User: The target is prephenate dehydrogenase from Alteromonadaceae, possibly just one domain of it: MSKIIEALNENLRVIYRKSVDADAALNTLQAKGKGKFDSVFVDGSGFTTRNKRFGPYVEELAGEVAQLVDADPSTLNKELPAIVKKIELLLTTLTQFKKTVS

The starting binder is a nanobody: QVQLVESGGGLVQAGGSLRLSCAASRRLGYFAIMAWFRQAPGKEREFVAKIIINIDITTYGDSVKGRFTISRDKGKNTVYLQMDSLKPEDTAVYYCAAKRNFKMSNDPDGFDYWGQGTQVTVSS

Folding the sequences together gives this model.
């Protein structure tokens, strides 16, 4: 098992837990008629998903990380930078969102 | 060919404990998410617990949170459901289920692989 894959999964665990909390907060806000927006991330983020919740973005990222488990080294090196950017984007955004709703 | 086989069901008194096992015919890493569902007579299938295999994140239905624990065996292709503080309301057929995508919905229709179920009966 690659140490790189272990690190990706560790980050994914953190992102998953934060996204569940964030989406619960978004559900509460929208039930009160607050927080109108079209999607969490705009075009150019690298995600193919467009959604008002974090969960679907985490689902996309999780699938991409899972596909790397058996990838050869050239595929891993090619795909890894985009995955790392998505991890960083999600972590940064989830942290900022938590500050906003605290 | 994928098979899921549950075991460990039986009759137990209220307040007691049981541990269910789900043996998979494939390595657990073949699946993204494995879960337990239950169905009492005359009721719809209810989500009980799930585990996201690669990251070992667990989630529970509100009615069982704090009493049930889902886990996996790293040496066997097996997922467990430890059921503590059992109540008569926990009486149901318990099903092991799995899917190969990471969709977070707990809708049974999203799960592609199912066991045949094991009966759990909790008497007062």
């Amino acid at each position: 098992m690659s140490k790189i894959i272990e690190a990706l999964n560790e980050n994914l665990r953190v992102i998953y837990r934060k996204s569940v909390d964030a989406d619960a907060a978004l559900n509460t806000l929208q039930a009160k008629g607050k927080g109108k927006f079209d999607s969490v991330f705009v075009d150019g983020s690298g995600f193919t998903t467009r959604n008002k919740r974090f969960g679907p973005y985490v689902e996309e990222l999780a699938g991409e990380v899972a596909q790397l488990v058996d990838a050869d080294p050239s595929t891993l090196n090619k795909e890894l930078p985009a995955i790392v950017k998505k991890i960083e984007l999600l972590l940064t955004t989830l942290t900022q969102f938590k500050k906003t709703v605290s | 060919q994928v098979q899921l086989v549950e075991s460990g069901g039986g009759l137990v008194q209220a307040g007691g404990s049981l541990r269910l096992s789900c043996a998979a015919s494939r390595r657990l890493g073949y699946f993204a998410i494995m879960a337990w569902f239950r169905q009492a007579p005359g009721k719809e299938r209810e989500f009980v617990a799930k585990i996201i295999i690669n990251i070992d994140i667990t989630t529970y239905g509100d009615s069982v949170k704090g009493r049930f624990t889902i886990s996996r065996d790293k040496g066997k292709n097996t997922v467990y459901l430890q059921m503590d503080s059992l109540k008569p309301e926990d009486t149901a057929v318990y099903y092991c289920a799995a899917k190969r995508n990471f969709k977070m919905s707990n809708d049974p229709d999203g799960f592609d692989y199912w066991g045949q179920g094991t009966q759990v009966t909790v008497s007062s």

How does it sit?

Expert: Its CDR2 and CDR3 loops rest on a helical surface. Numbering sequentially along each chain, CDR2 residues I52, I55 and I57 cover target N9, L12, R13 and Y16. CDR3 residues F102, K103 and M104 cover target Y16 and a patch from G55 to A66. All structures, and all verdicts on whether binding rises, falls or holds, are computed rather than measured.

User: The first trial mutates the binder with K50→E + I55→V + M104→W. K50 grazes target Y16, I55 lies against N9, L12 and R13, and M104 against Y16, G55, V58 and E59. Is this a weaker binder?

Expert: Yes, it is predicted to be far weaker, with no reliable pose. Charge reversal, a shorter side chain and a bulky ring arrive together, so none can be singled out.

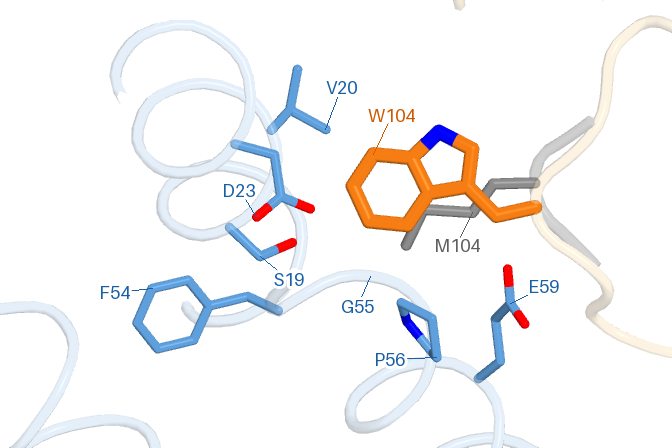
M104→W overlaid on the earlier pose near target S19, V20 and E59, with the old side chain gray, the new orange and the target blue. Only one of the repeated predictions is pictured each time, with dashes for its possible hydrogen bonds; a bond that most other predictions lack is treated as absent in the text.

User: K103 forms a salt bridge with target E59. How does K103→E affect the bound state?

Expert: The modelled bound state is destabilised, and its placement is uncertain. Probably an attraction has become a repulsion between two acidic groups.

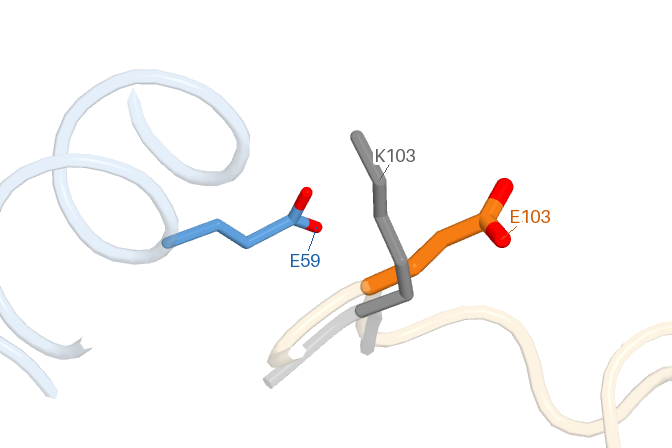
K103→E with target E59.

User: Besides its packing around target Y16 and V58, M104 makes a backbone hydrogen bond with E59. What does M104→R do to binding?

Expert: It weakens predicted binding, and no convincing pose emerges. Despite the nearby E59, this partly enclosed site seems to prefer a nonpolar side chain to a charge.

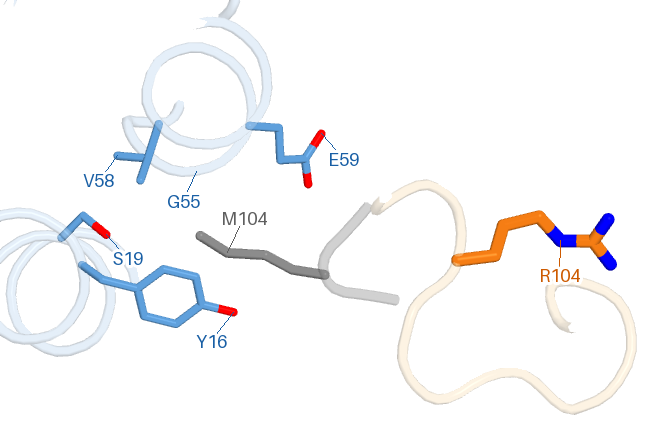
M104→R overlaid on the earlier pose near target Y16, V58 and E59.

User: I55 packs against target N9, L12 and R13, with a backbone hydrogen bond to R13. Does I55→S make a weaker binder?

Expert: Yes, far weaker in the prediction, with no dependable pose. Small, polar serine presumably cannot replace the hydrophobic surface that isoleucine lays against the helix.

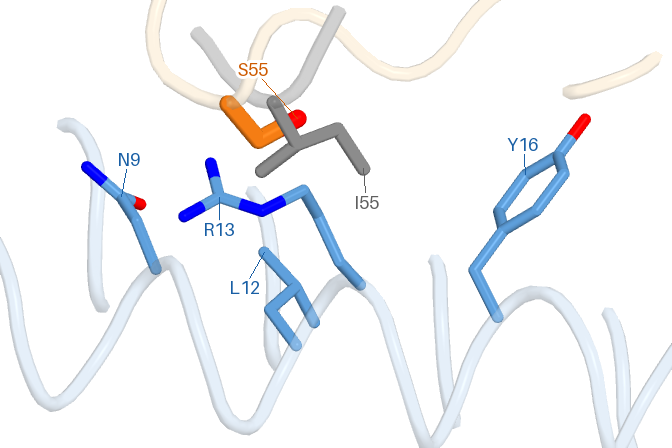
I55→S with target N9, L12, R13 and Y16.

User: Next is N54→T + I57→G + F102→L. N54 brushes target N9, R13 and A66, I57 rests on R13 and Y16, and F102 on A62, G63 and A66. What happens to the bound state?

Expert: It is predicted to be greatly destabilised, without a settled pose. Both loops lose packing surface, a plausible cause, though the three effects are not separable here.

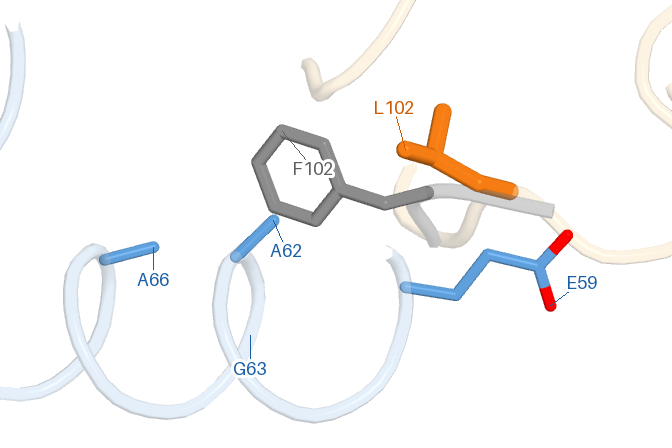
F102→L overlaid on the earlier pose near target A62, G63 and A66.

User: What does M104→F do, where methionine touches target Y16, G55, V58 and E59?

Expert: It strengthens predicted binding and becomes the running best. F104 packs against target Y16, V58 and E59 and keeps the backbone hydrogen bond. A rigid nonpolar ring may fill this space better than flexible methionine.

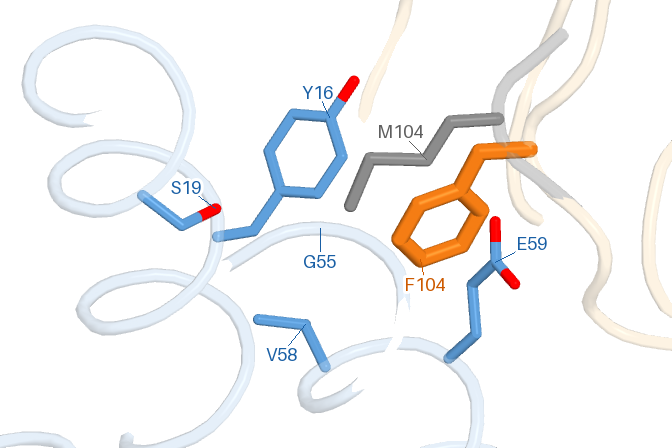
M104→F with target Y16, V58 and E59.

User: From there, consider I57→Y + F102→L + F104→I. I57 touches target R13 and Y16, F102 the patch around A62, and F104 Y16, V58 and E59. Is the binder weaker?

Expert: Yes, it is expected to be much weaker, and no pose is trustworthy. CDR3 loses two rings while CDR2 gains one, and any of these could spoil the fit.

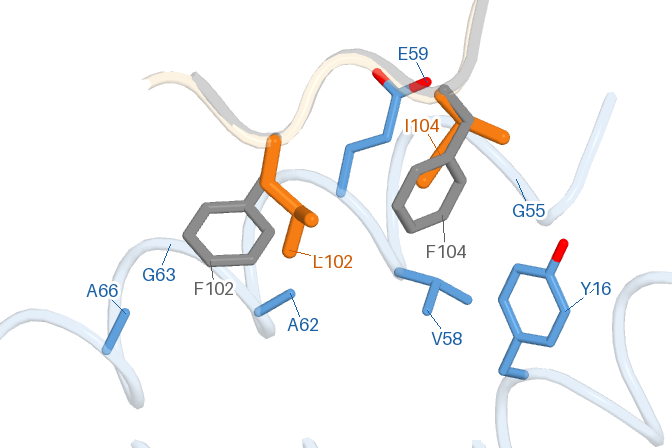
F104→I and F102→L overlaid on the earlier pose near target Y16, E59 and A62.

User: How does F102→L alone affect the bound state, given that the ring lies on target A62, G63 and A66?

Expert: The computed bound state is strongly destabilised, and the binder shifts. L102 now meets target G63, E64 and Q67. Binder R27 and K50 form salt bridges with target D70 and E59, and binder N54 settles against N9. However, I52 leaves target Y16, while I55 loses its hydrogen bond to R13 and I57 its packing there. A broad ring probably seats better than leucine on these small residues, and the new salt bridges do not compensate.

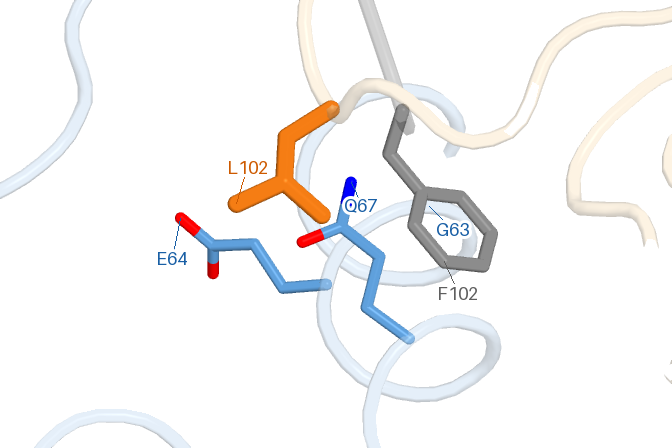
F102→L near target G63, E64 and Q67, with the old binder overlaid on the new pose.

User: N101 in CDR3 has no lasting contact with the target. What does N101→R do?

Expert: Predicted binding strengthens, making this the running best. R101 has no lasting contact either, so the contacts do not explain the gain.

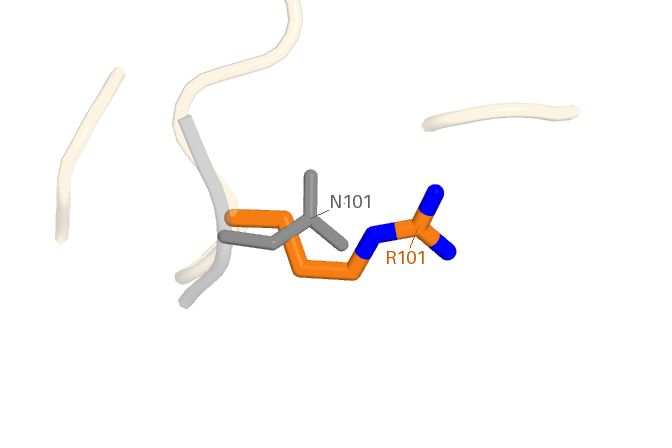
N101→R, with no target residue close enough to draw.

User: F104 sits against target Y16, V58 and E59. Does F104→V weaken the binder?

Expert: Yes, greatly, according to the prediction. V104 keeps its packing and backbone hydrogen bond with target E59 but loses Y16 and V58, and binder F102 loses target A66. Valine appears too short to span the site, so being hydrophobic is not enough.

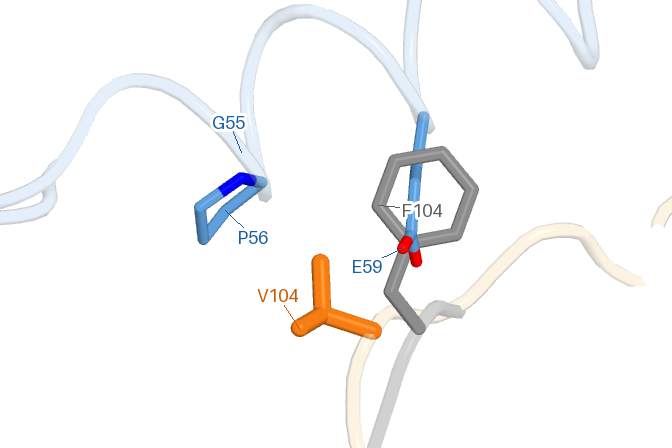
F104→V near target G55, P56 and E59, with the old binder overlaid on the new pose.

User: Now I33→V + N54→Q + K103→R. I33 in CDR1 has no stable contact, N54 currently hydrogen-bonds to target N9, and K103 pairs with E59. How does the bound state respond?

Expert: It is stabilised in the model, and this becomes the running best. V33 still makes no stable contact. Q54 bonds to target N9 and also reaches A62, packing against it and hydrogen-bonding to its backbone. R103 adds packing to the E59 salt bridge. Binder I55 gains target Y16, while F102 trades G63 and A66 for Y16 and E59. Glutamine's reach and arginine's broad charged group may both help, but neither is tested alone.

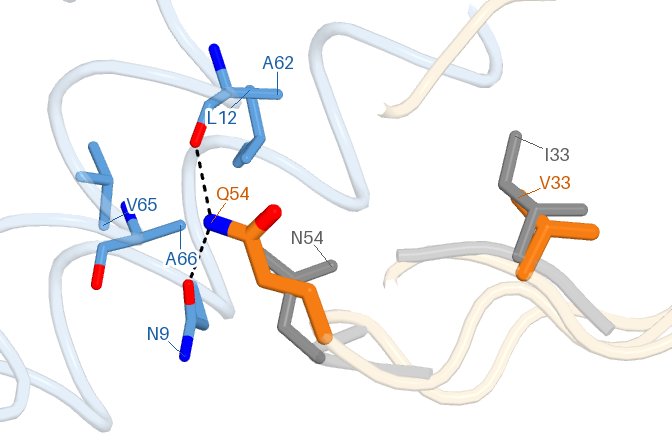
N54→Q and I33→V, with target N9, L12, A62 and A66.

User: N106 in CDR3 makes no sustained target contact. What does N106→D do to binding?

Expert: It weakens predicted binding. D106 makes none either, and binder D56 gains a backbone hydrogen bond with target R13, so the contacts leave the loss unexplained.

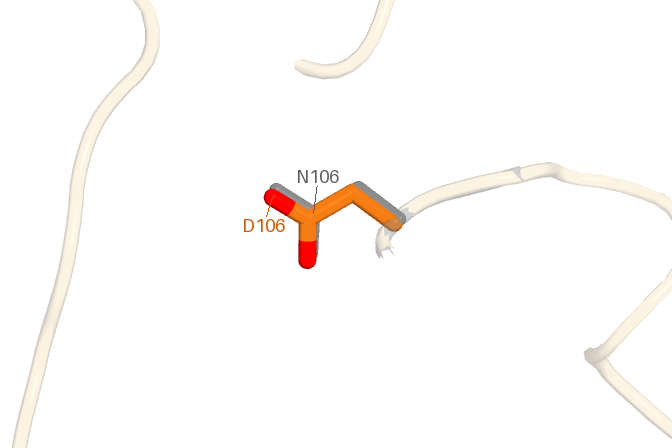
N106→D, with no target residue in drawing range.

User: G29 in CDR1, and D107 and G110 in CDR3, also lack steady contacts. Does G29→S + D107→A + G110→T give a weaker binder?

Expert: Not weaker, just about equivalent in the prediction, so the running best stands. The new residues stay off the interface, which may explain the tolerance. Binder Q54 adds a backbone hydrogen bond with target N9.

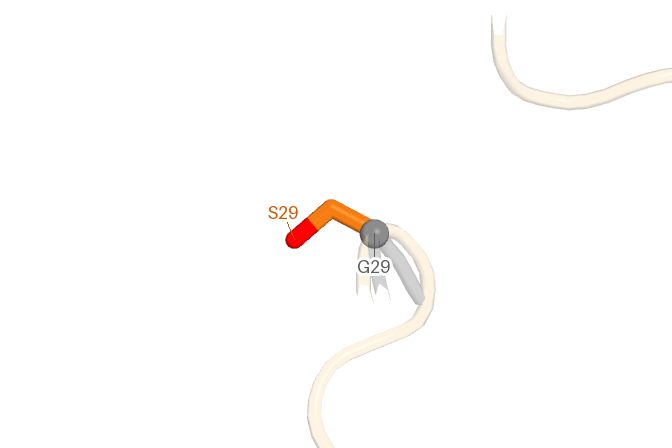
G29→S, with no target residue near enough to show.

User: R100 in CDR3 does not consistently touch the target. How does R100→K affect the bound state?

Expert: The predicted stability is essentially unaltered, and the mutation is not kept. K100 preserves the charge and likewise stays off the target. The bond between binder D56 and target R13 reappears without evident benefit.

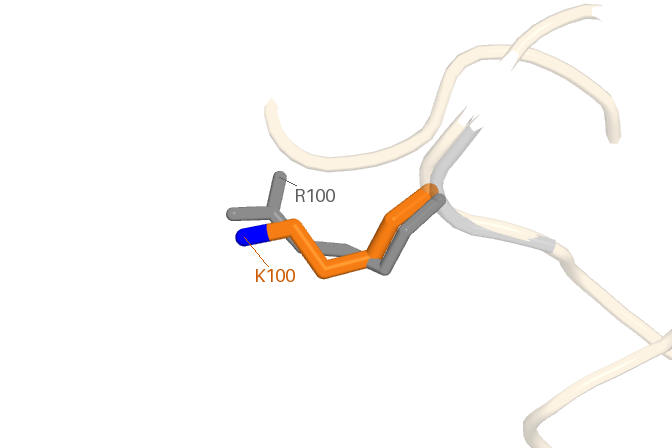
R100→K, with no target residue close enough to draw.

User: What does Q54→T + I57→L + F104→I do? Q54 links target N9 and A62, I57 lies on R13 and Y16, and F104 on Y16, G55, V58 and E59.

Expert: It sharply weakens predicted binding and leaves no credible pose. Threonine has less reach than glutamine, and isoleucine at 104 may share valine's shortcoming, but the individual effects are unresolved.

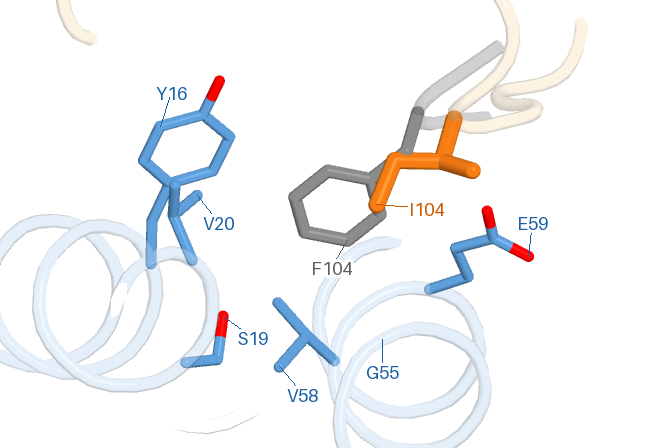
F104→I overlaid on the earlier pose near target Y16, V58 and E59.

User: Take I52→L + F102→L + R103→K. I52 touches target Y16, F102 touches Y16, E59 and A62, and R103 pairs with E59. Is this weaker?

Expert: Yes, it is computed to be weaker, so the running best stays. Both leucines keep their predecessors' partners and binder F104 gains target S19, but K103 only grazes E59. The lost salt bridge may contribute, as may a poorer leucine fit. Lysine makes that bridge in earlier designs, so its surroundings seem to matter.

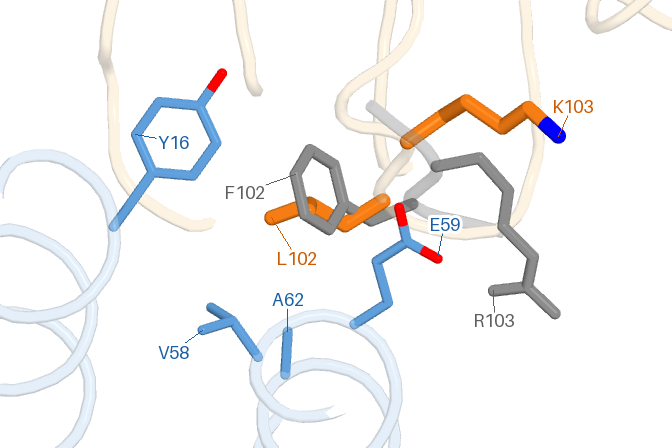
F102→L and R103→K with target Y16, V58, E59 and A62.

User: Which design is best overall, and what does this target want?

Expert: The best carries I33→V + N54→Q + N101→R + K103→R + M104→F. It has a confidently modelled interface and is predicted to bind far better than the start: QVQLVESGGGLVQAGGSLRLSCAASRRLGYFAVMAWFRQAPGKEREFVAKIIIQIDITTYGDSVKGRFTISRDKGKNTVYLQMDSLKPEDTAVYYCAAKRRFRFSNDPDGFDYWGQGTQVTVSS

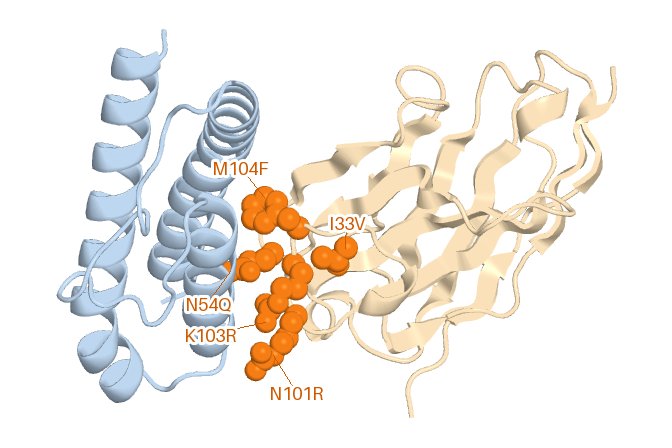
The final complex, with the target pale blue, the binder pale orange and the mutated side chains as orange spheres.

The predictions favor hydrophobic packing around target Y16, edged by polar contacts. In the binder's CDR2, that means isoleucine at 55, with those at 52 and 57 retained though never tested alone. Glutamine at 54 links target N9 and A62, but its benefit is seen only in combination. In CDR3, they favor phenylalanine at 102 and 104 and a positive residue at 103 facing target E59, arginine in the best design. Arginine at 101 also helps, for reasons the contacts do not reveal.

They disfavor a small polar residue at 55, leucine at 102, a short or charged side chain at 104, and an acidic one at 103 or 106.